The target was the GNAT-family toxin component of a toxin-antitoxin system from the Rhizobium/Agrobacterium group.

Target sequence: MVAAFSSQRCLLCSPQERDLAQLVALRTDPHVRRYLGGPVSTEQSEARATLVISESGSHAVWAVHLKAVAPNCIGLVHIGPHHDEPDPELSYEFSPTVWGKGIAMEALQAVLTHAFDSLGHTRLVSETQAANLASRRLLERLGMKSEKTLERFGAEQVIYAIHRQPAG

Starting minibinder sequence: MMELLIRRSERVLRRKRIFRARLKAGYRRPDGTYLVQFADDDNIYVFIYDGRTLRLRRFRRFPRHEY

Computed backbone of the complex, before any changes:
């Protein structure tokens, strides 16, 4: 079972049926998908979101809600297998409505703390396109360091990593 | 009624030689259609049934990429 946890402004919890519309909207939004291969069809987005909800209890996946406006799912965060690496990968999508407000930084910091302290991870990776400067700045501000680059999906990718701090 | 649509969907999967997919969801959508979803390790299988006639309106297969 995936435990719920909070930051100052966010609740992170298992995705539920009430989140379906907002989760579908994330993957159909061209701004959200700009560096992720573009928007997918509503049908594909619905299929993926329905599966995420159905399987959320067995995976490290969280819907991100704003506490002040409930229900208000504004993001999805996942820790799971990376394509090429044995390390678990942090991946995330946030609604443009919360960009530039420190929400993604706050939520992802809470996820990293939870991953190290509660889930027992010692190292996490995240992959982003080299051209996605906003995502790269976010990952660097979270304390992640770039480790390598590679070509994938027709674009240069950067792999970031972070290790658990020993004082934990 | 949902059980009927699930069984119909299972028969379609069997005809398509899809034997390892398991039921993941079944619900009525806001437009009145019914959705039944199965998945296996490789794919998501979606069945959309007409809300009035209960005939299969659409079958779609999507890759299961993010796991």

All structures were computed models of the binder with its target, and all outcomes were predictions drawn from them rather than measurements.

## Mutant 1: K24H+Y27N+I44M

In the starting binder, Lys24 lay against target Leu51, formed a salt bridge with Glu55 and hydrogen-bonded through its backbone to Ser54. Binder Tyr27 contacted target Leu20, Glu46 and Thr50, while binder Ile44 rested on Ala47, Arg48 and Leu51. With all three replaced, predicted binding was far weaker, and the starting design was kept. The model found no reliable placement for this mutant, so the loss could not be traced to any one replacement.

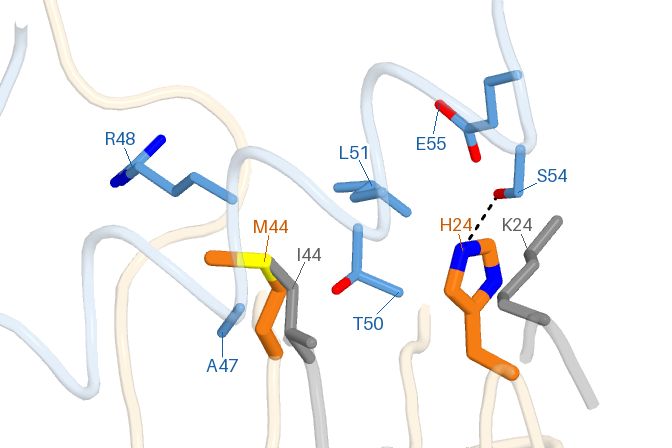
K24H and I44M near target Ala47, Arg48, Thr50, Leu51, Ser54 and Glu55, with old side chains in gray, new ones in orange and target residues in blue. Each close-up shows one of several predicted models, with close polar atoms joined by dashes; the text goes by what most predictions agree on, which may be fewer bonds.

## Mutant 2: R29E

Arg29, on the binder's first strand, formed a salt bridge with target Glu46. Glutamate in its place made the binder much less likely to bind, by the model, and was not retained. No dependable complex emerged. Reversing the charge probably turned an attraction into a repulsion between carboxylates.

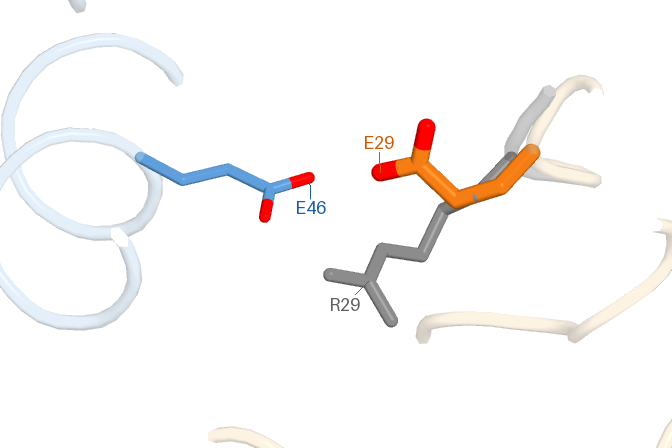
R29E beside target Glu46, with the mutant superimposed on the earlier design's pose.

## Mutant 3: L35K+Q37R+F62Y

On the binder's second strand, Leu35 leaned on target Glu46, and Gln37 touched Thr50 and hydrogen-bonded to the backbone of Ala47 and Leu51. Binder Phe62, on the fourth strand, covered target Glu43, Gln44 and Ala47. This mutant was expected to be a far weaker binder and was discarded. Its position on the target was uncertain. All three replacements brought charge or extra polarity against the same target helix, which may have been poorly tolerated.

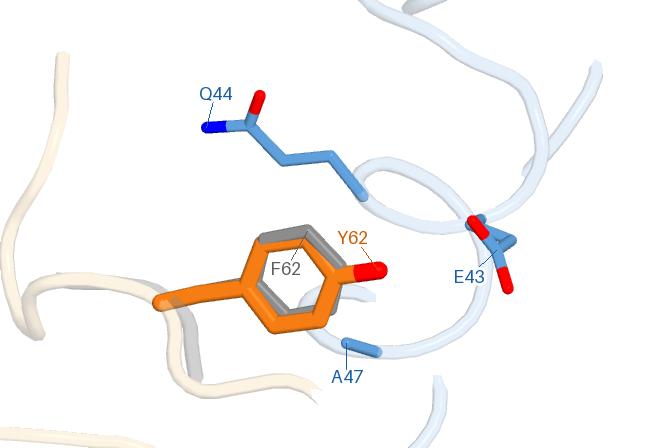
F62Y near target Glu43, Gln44 and Ala47, with the mutant overlaid on the earlier design's pose.

## Mutant 4: Q37R

Here binder Gln37, which met the target helix at Ala47, Thr50 and Leu51, was replaced on its own. The modelled interface deteriorated sharply, leaving the starting design in place. Again there was no trustworthy binding arrangement. A long, charged arginine probably could not be accommodated so close to the helix, and this replacement alone could have accounted for the result of mutant 3.

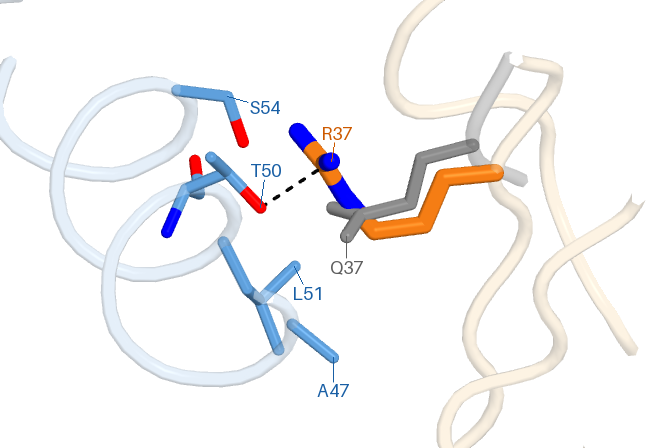
Q37R with target Ala47, Thr50, Leu51 and Ser54.

## Mutant 5: K24L

Binder Lys24 offered its aliphatic stem to target Leu51, its backbone to Ser54 and its charged tip to Glu55. Leucine was expected to hurt binding greatly and was not adopted. It only grazed those residues, and binder Ile44 also lost contact with target Arg48. Hydrophobic character alone seemed insufficient here, since leucine lacks both the reach and the charge of lysine.

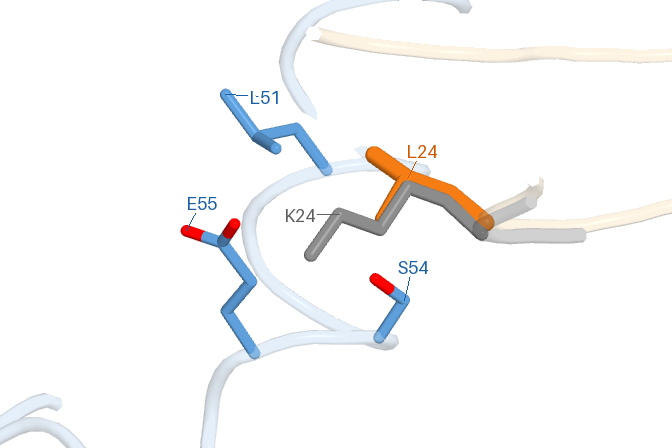
K24L with target Leu51, Ser54 and Glu55.

## Mutant 6: K24M+R64M+E66Y

Binder Lys24 and Arg64 each lay on target Leu51 and paired with Glu55, while binder Glu66, in the C-terminal loop, paired with target Arg27. Predicted binding became much weaker, and the replacements were dropped. Both methionines still contacted Leu51, and backbone hydrogen bonds ran from Met24 to target Ser54 and from Met64 to target Arg48. Tyr66 merely brushed target Arg27 and Arg48. The retained packing apparently could not offset the loss of the salt bridges, although the individual costs were not separated.

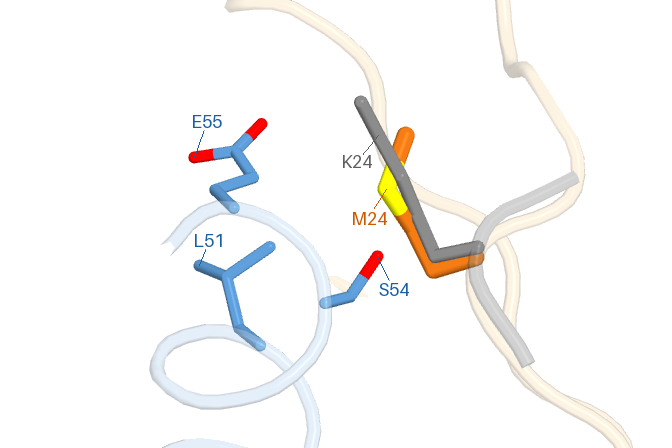
K24M with target Leu51, Ser54 and Glu55.

## Mutant 7: A39E+E66P+Y67F

Binder Ala39 lay at the fringe of target Leu51, Glu66 paired with target Arg27, and the terminal Tyr67 had no stable partner. By the model, the mutant was far less likely to bind, so it went no further. It could not be placed with confidence. Proline removed a charge and would have constrained the loop, while Glu39 put a charge near a hydrophobic side chain; either might have contributed.

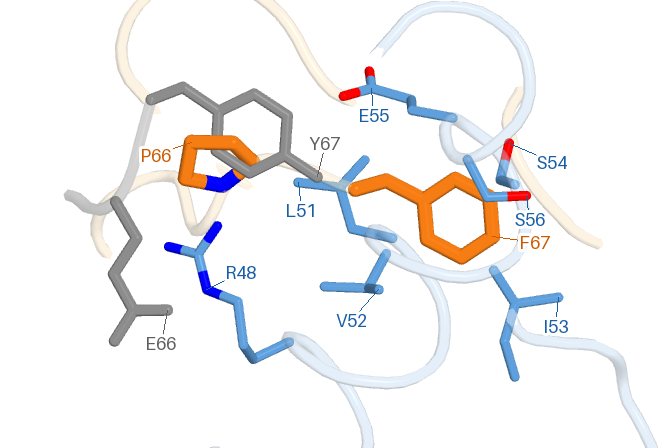
Y67F and E66P with target Arg48 and the stretch from Leu51 to Ser56, the mutant being superimposed on the earlier design's pose.

## Mutant 8: R58L+R64K+Y67D

Binder Arg58 formed a salt bridge with target Glu43, binder Arg64 engaged Leu51 and Glu55, and Tyr67 was unengaged. The combination was expected to be a weaker binder and was set aside. Lys64 preserved the packing and salt bridge of the arginine and made a backbone hydrogen bond to target Arg48. Leu58 had no lasting contact, and Asp67 only skimmed target Phe153. The lost pairing with Glu43 was the most evident candidate for the decline.

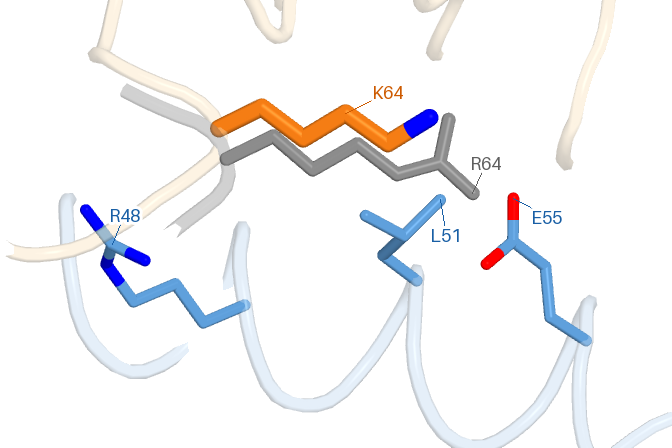
R64K with target Arg48, Leu51 and Glu55.

## Mutant 9: A25N+R29I+E66D

Binder Ala25 made only marginal contact with target Thr50, whereas binder Arg29 and Glu66 formed salt bridges with target Glu46 and Arg27, respectively. The modelled interface deteriorated severely, and the starting design remained the best design so far. No convincing complex was obtained. Isoleucine could not pair with Glu46, and the shorter aspartate may have fallen short of its partner, but these explanations were tentative.

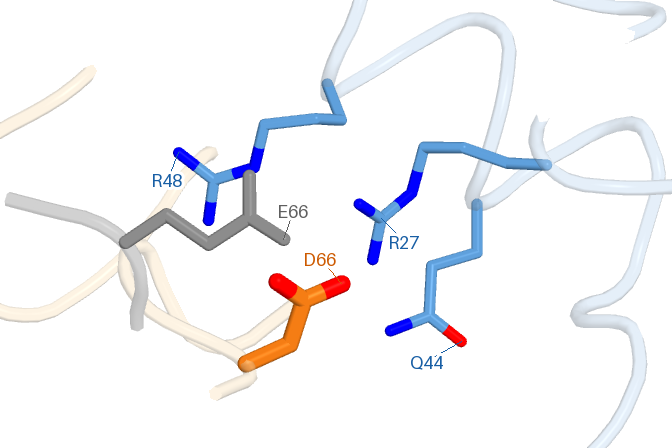
E66D near target Arg27, Gln44 and Arg48, with the mutant overlaid on the earlier design's pose.

## Mutant 10: R58M

This replacement addressed only binder Arg58, which shared target Glu43 with binder Arg60. Predicted binding was weaker, and arginine was kept. Met58 scarcely reached Glu43. Because methionine is long and flexible but neutral, this result and that of mutant 8 suggested that the positive charge mattered, even with another arginine at the same glutamate.

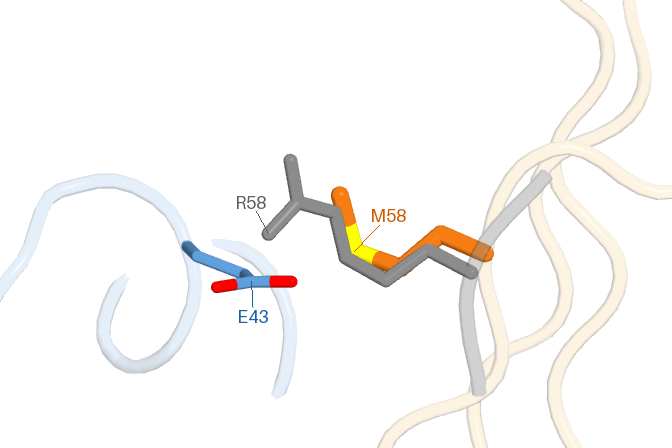
R58M beside target Glu43.

## Mutant 11: Y27R

Binder Tyr27, on the first strand, rested on target Leu20 and hydrogen-bonded to Glu46 and Thr50. Arginine was expected to help, and this mutant became the best design so far. The new side chain gave up Leu20 but kept the hydrogen bond to Thr50 and formed salt bridges with target Glu17 and Glu46. Binder Gln37 also gained packing against Ala47. A long cation probably suited this acidic site better than an aromatic ring, since it could link glutamates on separate target helices.

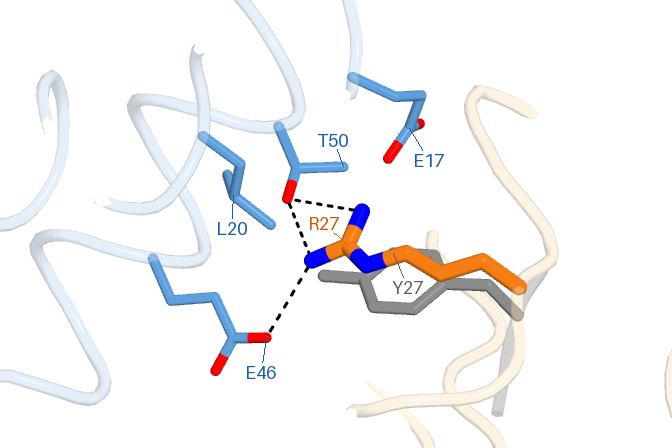
Y27R with target Glu17, Leu20, Glu46 and Thr50.

## Mutant 12: Y45F

In the design now carrying Y27R, Tyr45 on the binder's third strand had no persistent contact with the target. Phenylalanine left predicted binding essentially unchanged and was not carried forward. It likewise stayed clear of the target, so the missing hydroxyl presumably had no role at the interface.

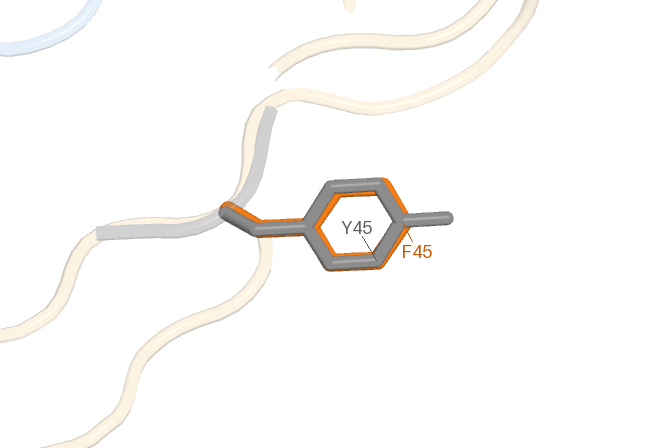
Y45F, with no target residue close enough to be drawn.

## Mutant 13: Y67H

In the best design so far, the binder's terminal Tyr67 lay against Phe153 in a target loop. The histidine mutant was about as likely to bind, by the model, and tyrosine stayed. His67 maintained the contact, suggesting that a smaller, more polar ring served equally well.

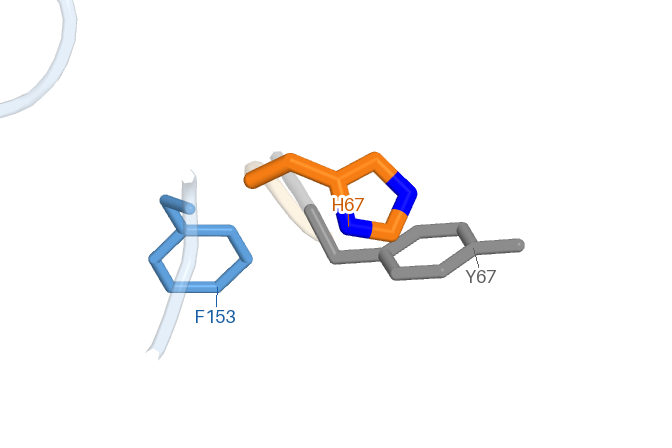
Y67H beside target Phe153.

## Mutant 14: F62R+R64V+Y67W

Binder Phe62 covered target Glu43, Gln44 and Ala47, and Tyr67 met Phe153. Between them, binder Arg64 lay on Leu51, paired with Glu55 and made a backbone hydrogen bond to Arg48. A far weaker binder was expected from these replacements, and none was kept. The model gave no credible arrangement for the complex. Losing both an aromatic surface on the helix and a charge at Glu55 was a plausible cause, though the bulkier tryptophan could not be excluded.

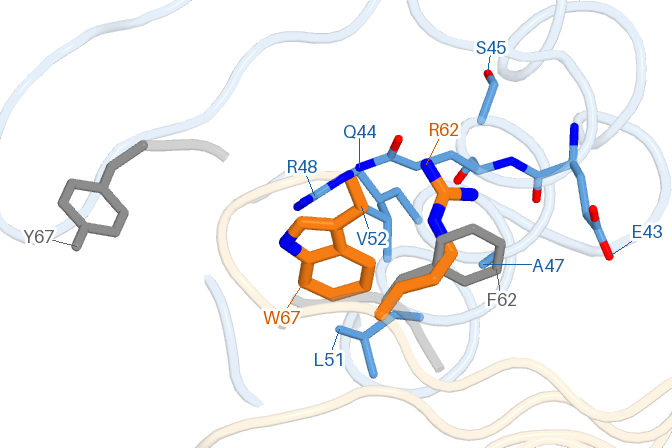
Y67W and F62R near target Glu43, Gln44, Ser45, Ala47, Arg48, Leu51 and Val52, with the mutant superimposed on the earlier design's pose.

## Mutant 15: Y67K

Lysine took the place of binder Tyr67, the ring resting on target Phe153. The modelled interface neither improved nor deteriorated appreciably, so the best design so far stood. Lys67 also lay against Phe153, probably through its aliphatic stem, indicating that an aromatic side chain was not required.

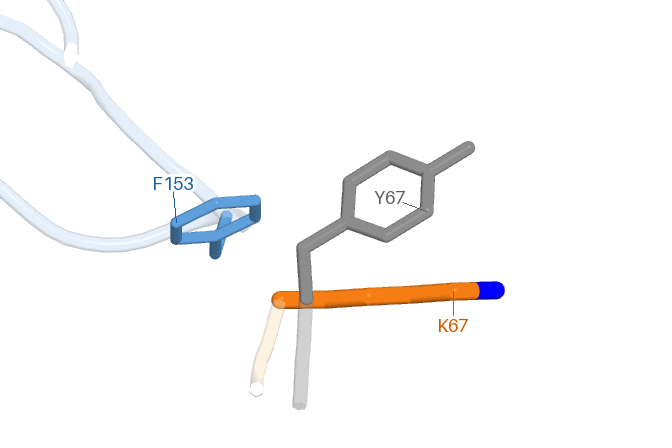
Y67K beside target Phe153.

## Mutant 16: L35Y+Q37L+H65R

In the Y27R design, binder Leu35 only grazed target Glu46, and binder His65 only grazed Arg48. Binder Gln37 contacted target Ala47 and Thr50 and hydrogen-bonded to the Ala47 backbone. Predicted binding was stronger, and all three replacements joined Y27R in the best design so far.

Tyr35 spread over target Glu46 and Thr50 and hydrogen-bonded to the backbone of Ala47, while Leu37 kept the packing on Ala47 and Thr50. Arg65 remained peripheral. The second strand may thus have covered the helix more fully, with tyrosine supplying the hydrogen bond that glutamine had made, but no replacement could be credited individually.

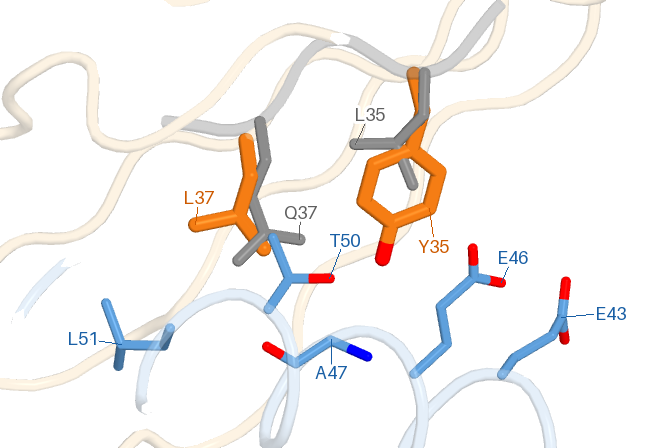
Q37L and L35Y with target Glu43, Glu46, Ala47, Thr50 and Leu51.

## Mutant 17: R29L

Binder Arg29 still formed its salt bridge with target Glu46, which binder Arg27 and Tyr35 now also contacted. Leucine made the design less likely to bind, by the model, and was not retained. Leu29 found no stable partner. Together with the glutamate and isoleucine tried earlier, this suggested that the position needed a positive charge despite the other contacts to Glu46.

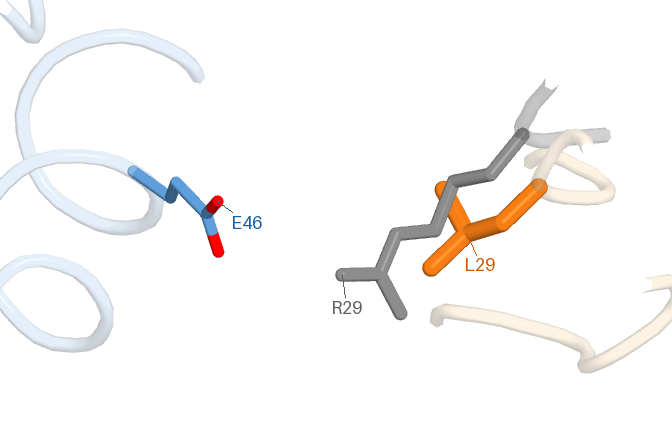
R29L beside target Glu46.

## Mutant 18: Y67Q

Binder Tyr67, still resting on target Phe153, was replaced by glutamine. This was expected neither to help nor to hurt, and tyrosine was kept. Gln67 made only slight contact with Phe153, which implied that this terminal packing contributed little.

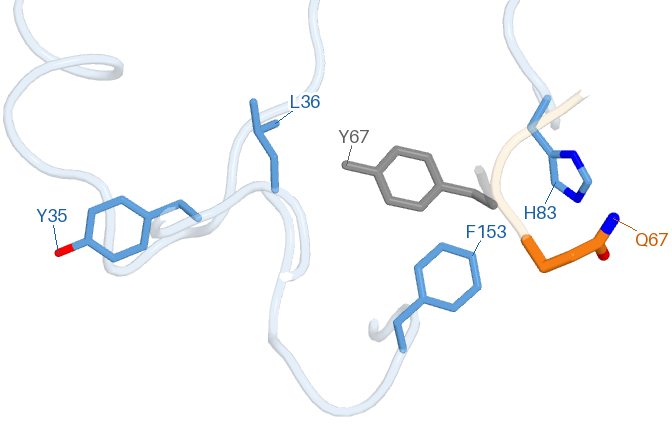
Y67Q with target Tyr35, Leu36, His83 and Phe153.

## The final design and the target's preferences

The best design overall was mutant 16, which carried Y27R+L35Y+Q37L+H65R. Its interface was modelled with confidence, and it was expected to be a far stronger binder than the starting design.

Final sequence: MMELLIRRSERVLRRKRIFRARLKAGRRRPDGTYYVLFADDDNIYVFIYDGRTLRLRRFRRFPRREY

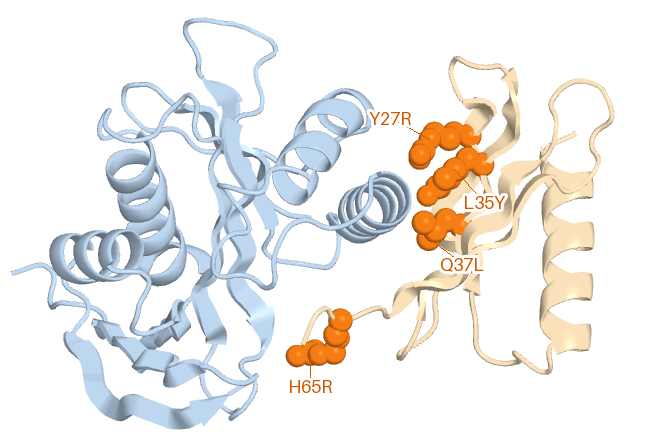
The whole final complex, with the target in pale blue, the binder in pale orange and side chains that differ from the start as orange spheres.

The predictions favored long, positively charged side chains facing the target's glutamates. Binder Arg27 linked Glu17 and Glu46, Arg29 also paired with Glu46, Arg58 and Arg60 met Glu43, and Lys24 and Arg64 met Glu55. Single replacements supported the importance of positions 24, 27, 29 and 58, whereas the case for 60 and 64 rested mainly on their contacts. An acidic residue appeared to suit binder position 66, opposite target Arg27 and Arg33, although it was never varied alone.

Amid these charges, the predictions favored uncharged side chains over the target helix around Ala47, Thr50 and Leu51. Binder Leu37, Ile44 and Phe62 supplied hydrophobic packing, and Tyr35 combined a ring with a hydrogen bond to the target backbone. The clearest changes to avoid were neutralizing binder positions 24, 29 or 58, reversing the charge at 29, and placing arginine at 37. Phenylalanine at 45 and histidine, lysine or glutamine at 67 were tolerated but offered no predicted gain.